User: The target is a bacterial PIN domain-containing protein: MVNKFVDTNIFIEVFVRFGNKSDRCKALLKEAKNLQTSSFVFSEIEWVLRSAYELDKRVVVKCLKTVISSNIEIDNKMILVKAIEFYESHTVDWTDCLNIFLIKDDNVREIYSYDKGLSKFNWVKRLEP

The starting design is a 63-residue minibinder: PSPEQLQRLRDLVDELERLEADPNATPEEIERVEDEISFALIQMGAFEVGMGMKAVYRYLARQ

Where do they meet?

Reply: The site centres on the target's Arg17, Phe18 and Gly19 loop and its flanking helices, extending to target Tyr53, Leu55 and Cys63. The binder contacts it mainly through helix 2 and the following loop, with contributions from helices 1 and 3. All structures and binding outcomes here are predicted rather than measured.

User: In the binder, Pro27 has no steady contact, Ser38 hydrogen-bonds to the backbone of target Val16, and Met53 rests against target Phe18. Would P27E/S38T/M53L make a stronger or weaker candidate?

Reply: Stronger, the predictions suggest, so this variant becomes the current lead. On helix 2, Glu27 gains a salt bridge to target Lys21, while Thr38 keeps the backbone bond and, with its extra methyl group, also meets target Tyr53. Leu53 in helix 3 stays against target Phe18. The added charge pairing and packing may both help, but no single change can take the credit.

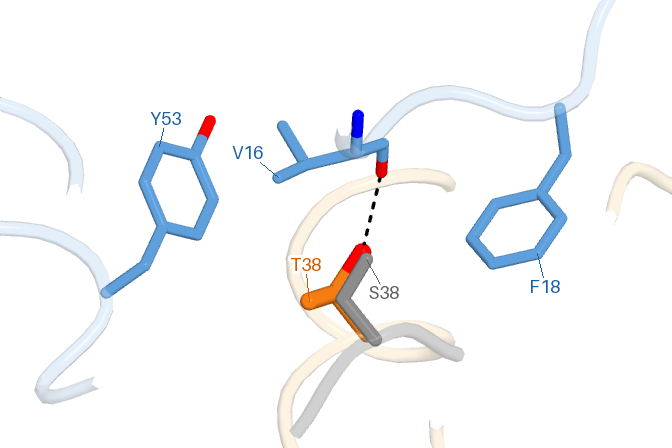
S38T is shown with the old side chain gray, the new one orange, and target Val16, Phe18 and Tyr53 blue. Each close-up shows one of several predicted models, with close polar atoms joined by dashes; the description keeps to bonds found in a majority of the models.

User: Binder Glu36, in helix 2, makes no lasting contact with the target. Would E36Q be preferred over the current lead?

Reply: No, neither is predicted to bind better, and Glu36 stays. Gln36 also finds no steady partner, so the charge here probably matters little to the interface.

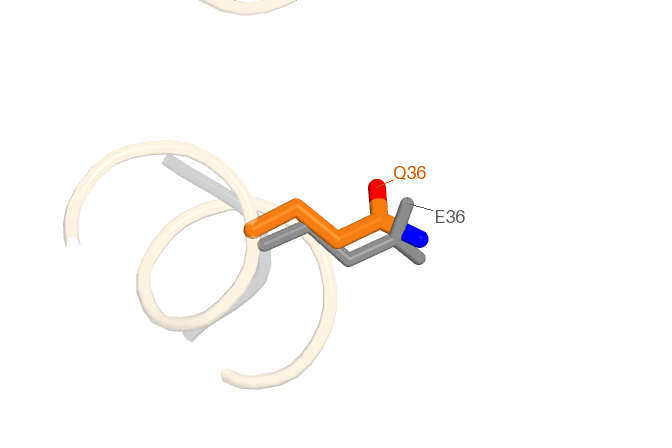
E36Q is shown with no target residue near enough to draw.

User: Binder Glu34, also in helix 2, lies against target Arg17, hydrogen-bonds to the backbone of target Phe18 and Gly19, and sits near the like charge of target Glu13. Does E34Q improve, impair or maintain binding?

Reply: It is predicted to impair binding and is dropped. Gln34 keeps the contacts with target Arg17 and Phe18 but loses the bond to Gly19, and binder Glu20 loses a hydrogen bond to target Asn20. Removing the charge while keeping a long side chain apparently does not pay.

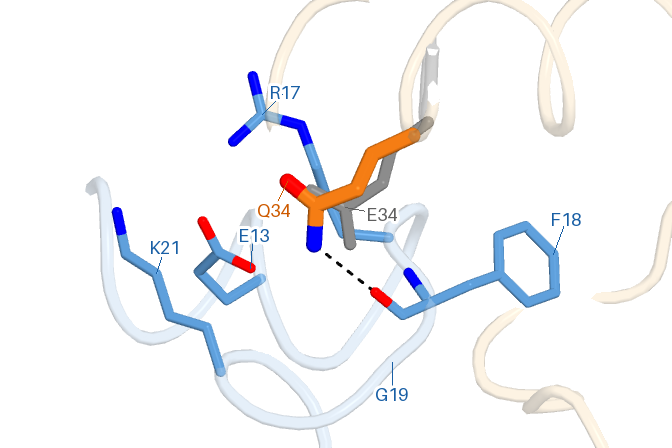
E34Q is shown among target Glu13, Arg17, Phe18, Gly19 and Lys21.

User: Binder Leu53 presses on target Phe18 from helix 3. Is L53A a stronger or weaker candidate?

Reply: Far weaker in the prediction, with no reliable bound arrangement, so Leu53 stays. In the current lead, binder Leu16, Ile37, Leu41, Met51, Leu53 and Val56 form a hydrophobic pocket around target Phe18. Alanine probably leaves a gap in its wall.

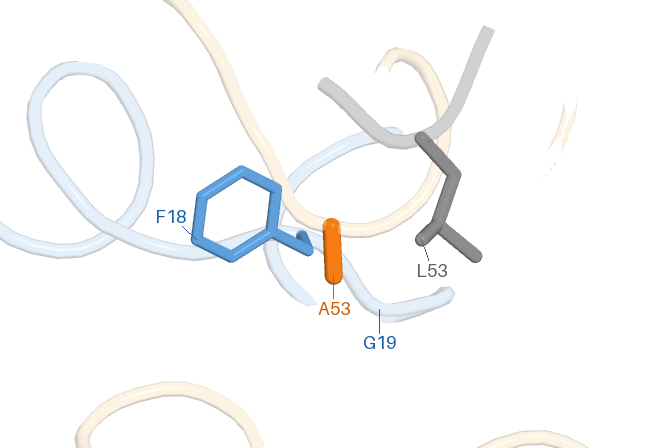
L53A is overlaid on the earlier design's pose beside target Phe18 and Gly19.

User: Binder Leu16 in helix 1 touches target Phe18, Glu31 in helix 2 pairs with target Arg17 and Lys21, and Glu34 bonds to the target loop. Would L16E/E31Y/E34A be preferred?

Reply: No, the current lead is predicted to bind far better and is kept. The variant cannot be placed with confidence. Putting a charge into the hydrophobic pocket at position 16 is a plausible cause, although the three changes are not separated.

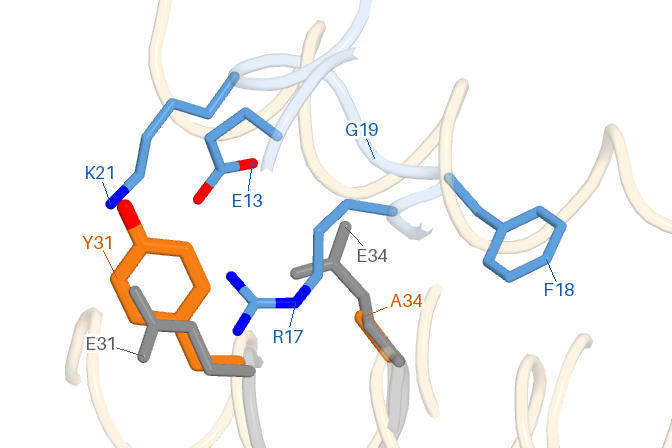
E34A and E31Y are overlaid on the earlier pose near target Glu13, Arg17, Phe18 and Lys21.

User: E34K reverses the charge of binder Glu34, which lies near target Glu13 and Arg17. What is the likely effect on binding?

Reply: A large predicted impairment, so the change is not kept. Lys34 forms a salt bridge with target Glu13 and touches target Arg17 and Phe18, but brings its positive charge close to target Arg17 and Lys21. Binder Glu20 loses a hydrogen bond to target Asn20, and binder Glu31 and Asp35 lose their packing against target Arg17 and Tyr53, respectively. Repulsion and disturbed neighbours probably outweigh the new pairing.

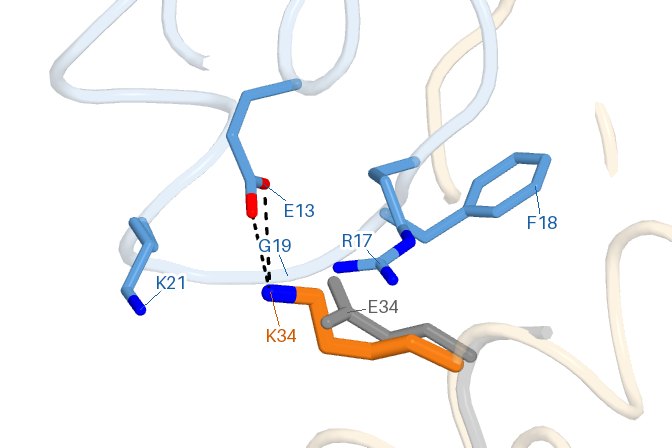
E34K is shown among target Glu13, Arg17, Phe18, Gly19 and Lys21.

User: E34S shortens that same glutamate, which reaches the backbone of target Phe18 and Gly19. Stronger or weaker?

Reply: Stronger, by prediction, and Ser34 joins the current lead. Of the glutamate's contacts, it keeps only the hydrogen bond to the backbone of target Phe18, while binder Asp35 now settles against target Arg17. Binder Glu20 again loses its bond to target Asn20, so that loss alone cannot explain the glutamine and lysine results. A small polar residue probably reaches the backbone without crowding the loop or repelling target Glu13.

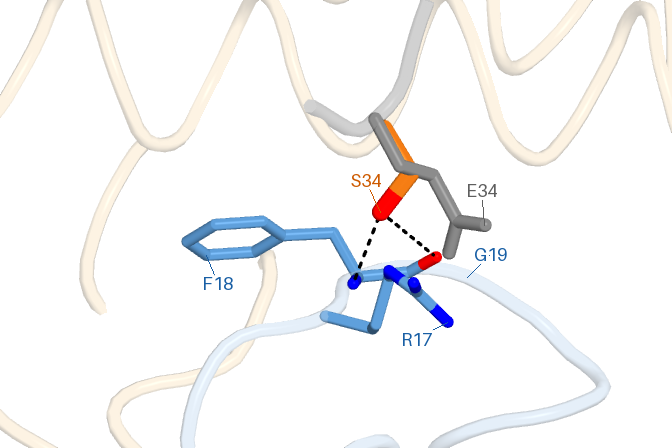
E34S is shown beside target Arg17, Phe18 and Gly19.

User: Binder Ser34 now bonds to target Phe18, Phe39 leans on target Tyr53, and the backbone of loop residue Gly50 hydrogen-bonds to target Phe15 and Lys26. Would S34E/F39I/G50E be preferred?

Reply: No, the current lead is expected to bind far better and stays. No dependable complex emerges. Restoring Glu34 undoes a favourable change, and a side chain at position 50 may obstruct the close backbone approach that glycine allows, but their shares are unknown.

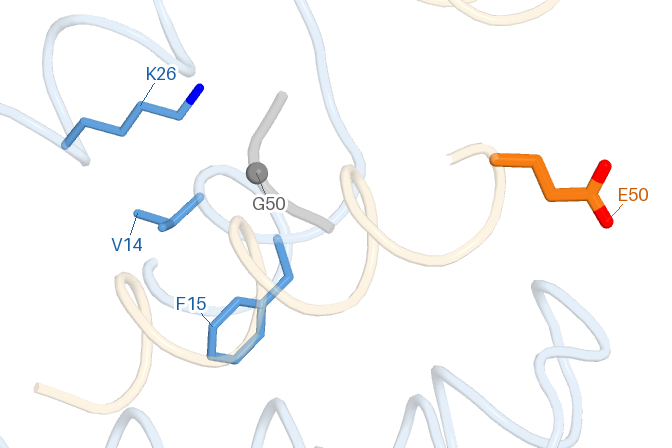
G50E is overlaid on the earlier pose near target Val14, Phe15 and Lys26.

User: Binder Ile37 lines the pocket for target Phe18, Thr38 contacts target Val16 and Tyr53, and Gly50 holds target Phe15 and Lys26. Does I37V/T38F/G50S improve, impair or maintain binding?

Reply: It sharply impairs predicted binding and is set aside. Without a trustworthy placement, contacts cannot explain the result. A shorter pocket residue, a lost hydroxyl at position 38 and a less flexible loop could each contribute.

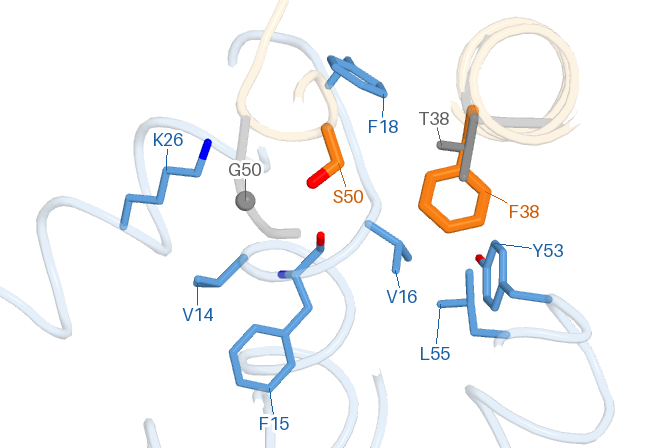
T38F and G50S are overlaid on the earlier pose near target Phe15, Val16, Lys26 and Tyr53.

User: Binder Ser34 and Leu41 both contact target Phe18, while loop residue Gly52 only grazes target Phe18 and Lys26. Is S34G/L41V/G52I stronger or weaker?

Reply: Far weaker as modelled, with no convincing complex, so none of it carries forward. Glycine removes the bonding hydroxyl and may loosen helix 2, valine shortens a pocket side chain, and isoleucine may strain the loop. Any of these could be responsible.

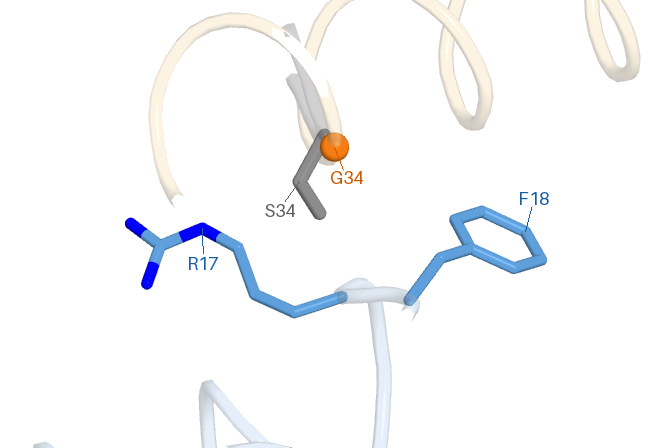
S34G is overlaid on the earlier pose beside target Arg17 and Phe18.

User: Binder Glu31 forms a salt bridge with target Arg17, close to target Glu13. Would E31D be preferred?

Reply: No, the two are computed to bind about equally, and Glu31 remains. Asp31 keeps those interactions and adds a salt bridge to target Lys21, against which binder Glu27 now also packs. Such charge pairs may gain little because water competes for them.

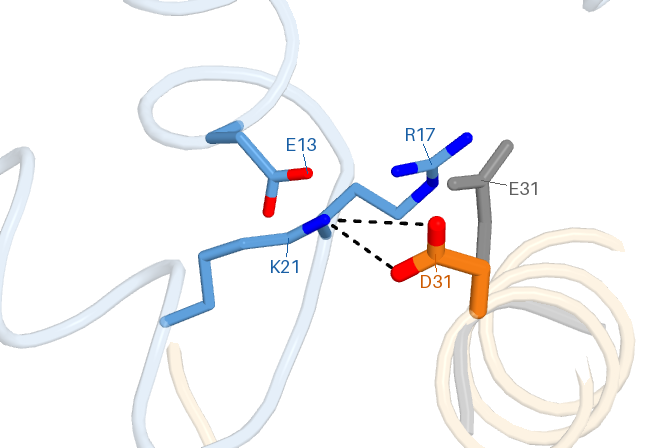
E31D is shown with target Glu13, Arg17 and Lys21.

User: Binder Thr38 meets target Val16 and Tyr53, Ile42 in helix 2 touches target Leu55, and Gly52 brushes target Phe18 and Lys26. How would T38I/I42F/G52L affect binding?

Reply: It is expected to impair binding greatly, and the current lead stands. The variant has no reliable position on the target. Isoleucine cannot make threonine's side-chain hydrogen bond, and the larger residues at 42 and 52 may not fit, but the cause is unresolved.

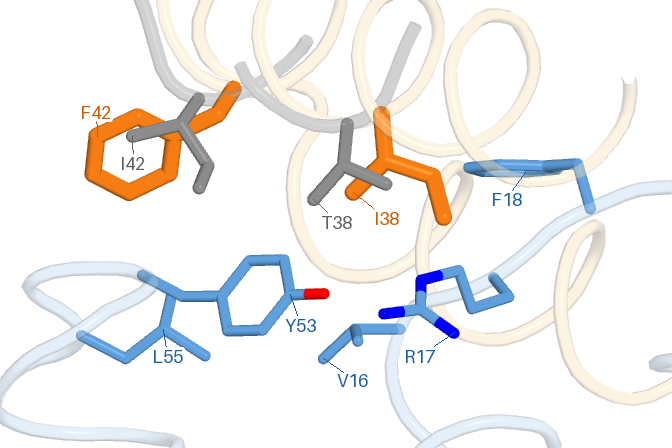
I42F and T38I are overlaid on the earlier pose near target Val16, Phe18, Tyr53 and Leu55.

User: Binder Glu31 pairs with target Arg17, Phe39 touches target Tyr53, and loop residue Val49 sits against target Phe15 and Cys63. Is E31W/F39W/V49L stronger or weaker?

Reply: Neither; it seems equivalent in the predictions and is not adopted. Trp31 lies on target Arg17 without the salt bridge, and Trp39 stays on target Tyr53, which binder Ile42 now touches too. Leu49 keeps valine's partners and extends to target Val59 and Lys62. The extra packing may add little, or gains and losses may cancel.

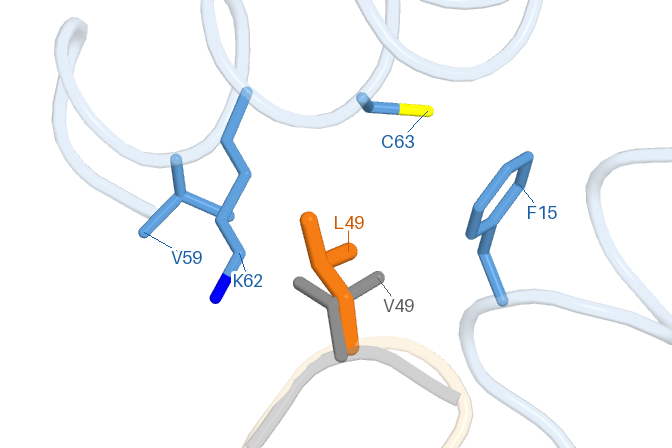
V49L is shown with target Phe15, Val59, Lys62 and Cys63.

User: Binder Thr38 bonds to the backbone of target Val16 and touches target Tyr53. Would T38Y be preferred?

Reply: No, neither has a predicted edge, so Thr38 stays. Tyr38 packs against target Val16, Tyr53 and Leu55 and bonds to the backbone of Tyr53 instead. Binder Phe47 gains contact with target Phe18, but binder Asp35 and Ile42 lose packing with target Arg17 and Leu55, respectively. This looks like an even trade, and it suggests that bulk alone is no obstacle at position 38.

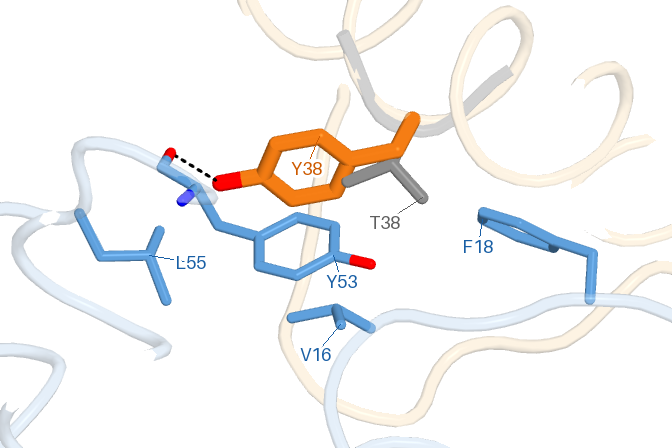
T38Y is shown with target Val16, Phe18, Tyr53 and Leu55.

User: Binder Leu41 contacts target Phe18 from helix 2. Does L41I improve, impair or maintain binding?

Reply: It severely impairs modelled binding, leaving no credible complex, and Leu41 is retained. Isoleucine is the same size but branches closer to the backbone, so the pocket probably depends on shape as well as hydrophobicity.

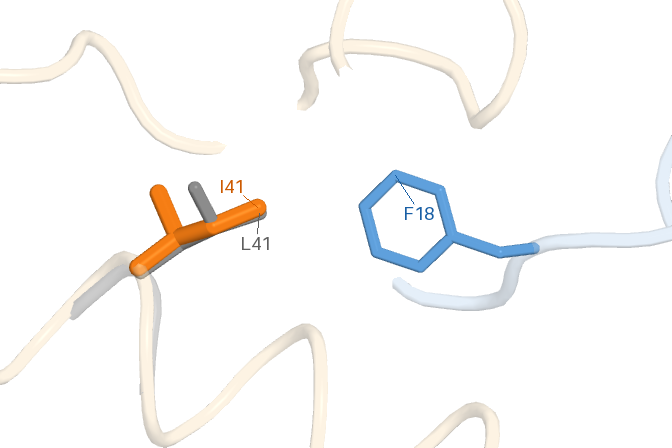
L41I is overlaid on the earlier pose beside target Phe18.

User: Binder Phe39 rests on target Tyr53. Would F39V be a stronger or weaker candidate?

Reply: Neither, according to the prediction, and Phe39 stays. Val39 has no persistent target contact, which suggests that the aromatic packing here is dispensable.

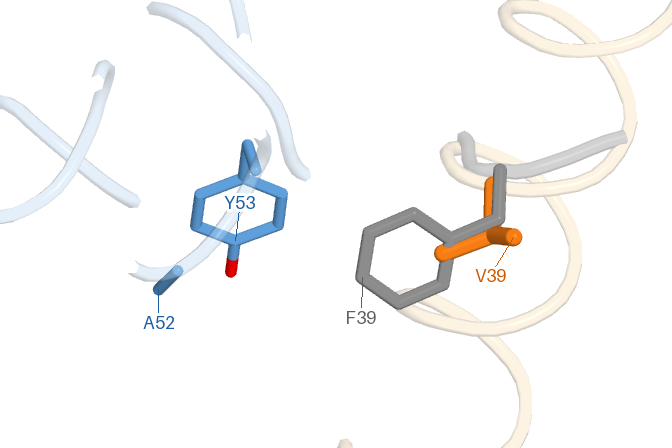
F39V is shown near target Ala52 and Tyr53.

User: Binder Ser34 and Leu53 engage target Phe18, and Thr38 engages target Val16 and Tyr53. Would S34E/T38S/L53A be preferred?

Reply: No, the current lead has far better predicted binding and is kept. Glu34 forms a salt bridge with target Arg17, touches target Phe18 and bonds to the backbone of target Gly19, but again approaches target Glu13. Ser38 keeps its hydrogen bond but loses target Tyr53, and Ala53 has a backbone bond to target Phe18 in place of packing. The result fits the earlier single changes at 34 and 53, suggesting that added polar contacts cannot replace a filled pocket.

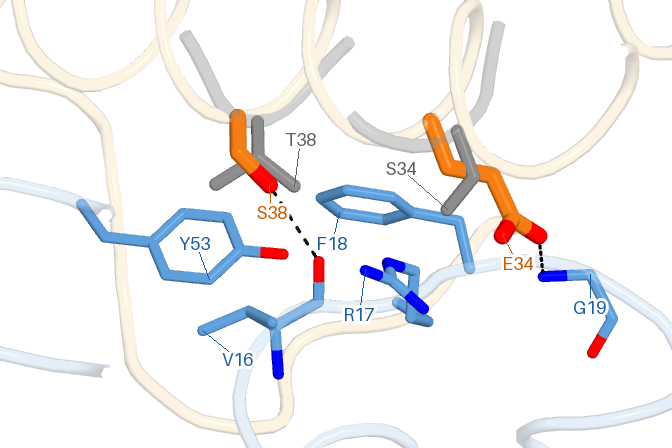
S34E and T38S are shown with target Val16, Arg17, Phe18, Gly19 and Tyr53.

User: E31I replaces the binder glutamate that pairs with target Arg17. What is the estimate for binding?

Reply: Predicted binding is maintained, and the current lead is unchanged. Ile31 only skims target Arg17 and Lys21. The salt bridge from position 31 seems optional, perhaps because binder Asp35 also pairs with target Arg17.

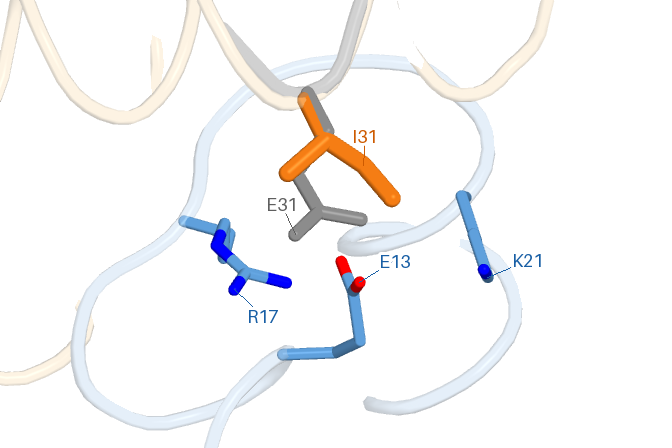
E31I is shown with target Glu13, Arg17 and Lys21.

User: Binder Thr38 contacts target Val16 and Tyr53, Ile42 meets target Leu55, and loop residue Met51 lies against target Phe18. Is T38M/I42L/M51L stronger or weaker?

Reply: Far weaker in the prediction, so it is discarded. Its placement is too uncertain to read contacts from. Losing the hydroxyl at 38 or reshaping the packing at 42 and 51 might explain it, but none is tested alone.

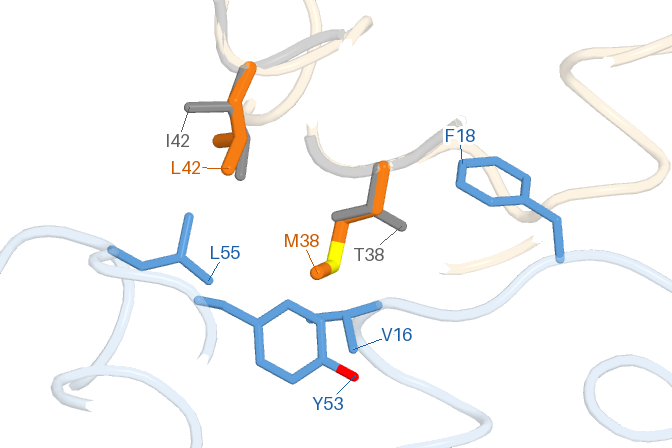
I42L and T38M are overlaid on the earlier pose near target Val16, Phe18, Tyr53 and Leu55.

User: Which design is best overall?

Reply: The P27E/E34S/S38T/M53L variant, which has a confidently modelled interface and is predicted to bind far better than the start: PSPEQLQRLRDLVDELERLEADPNATEEEIERVSDEITFALIQMGAFEVGMGLKAVYRYLARQ

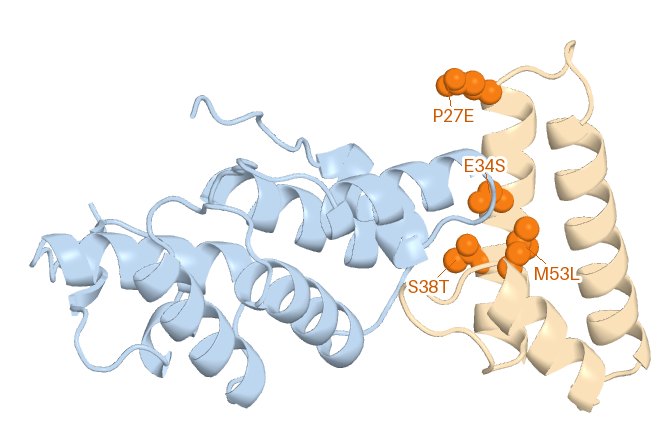
The whole final complex shows the target in pale blue and the binder in pale orange, with side chains that differ from the start as orange spheres.

User: What does this target want from a binder?

Reply: The predictions favour a closely fitted hydrophobic pocket for target Phe18, built from binder Leu16, Ile37, Leu41, Met51, Leu53 and Val56, with the clearest evidence for the leucines at 41 and 53. Around it, they favour hydrogen bonds to the target backbone from a small serine at 34 and a hydroxyl-bearing residue at 38, where threonine and tyrosine do about equally well. Binder Asp35 and Glu27 complement target Arg17 and Lys21, though neither is tested alone, while positions 31, 36 and 39 tolerate change.

They disfavour shrinking binder Leu53, moving the branch of Leu41, and long side chains at 34, especially lysine. Keeping binder Gly50 and Gly52 also looks prudent: every variant replacing either is predicted to bind far worse, although each carries other changes too.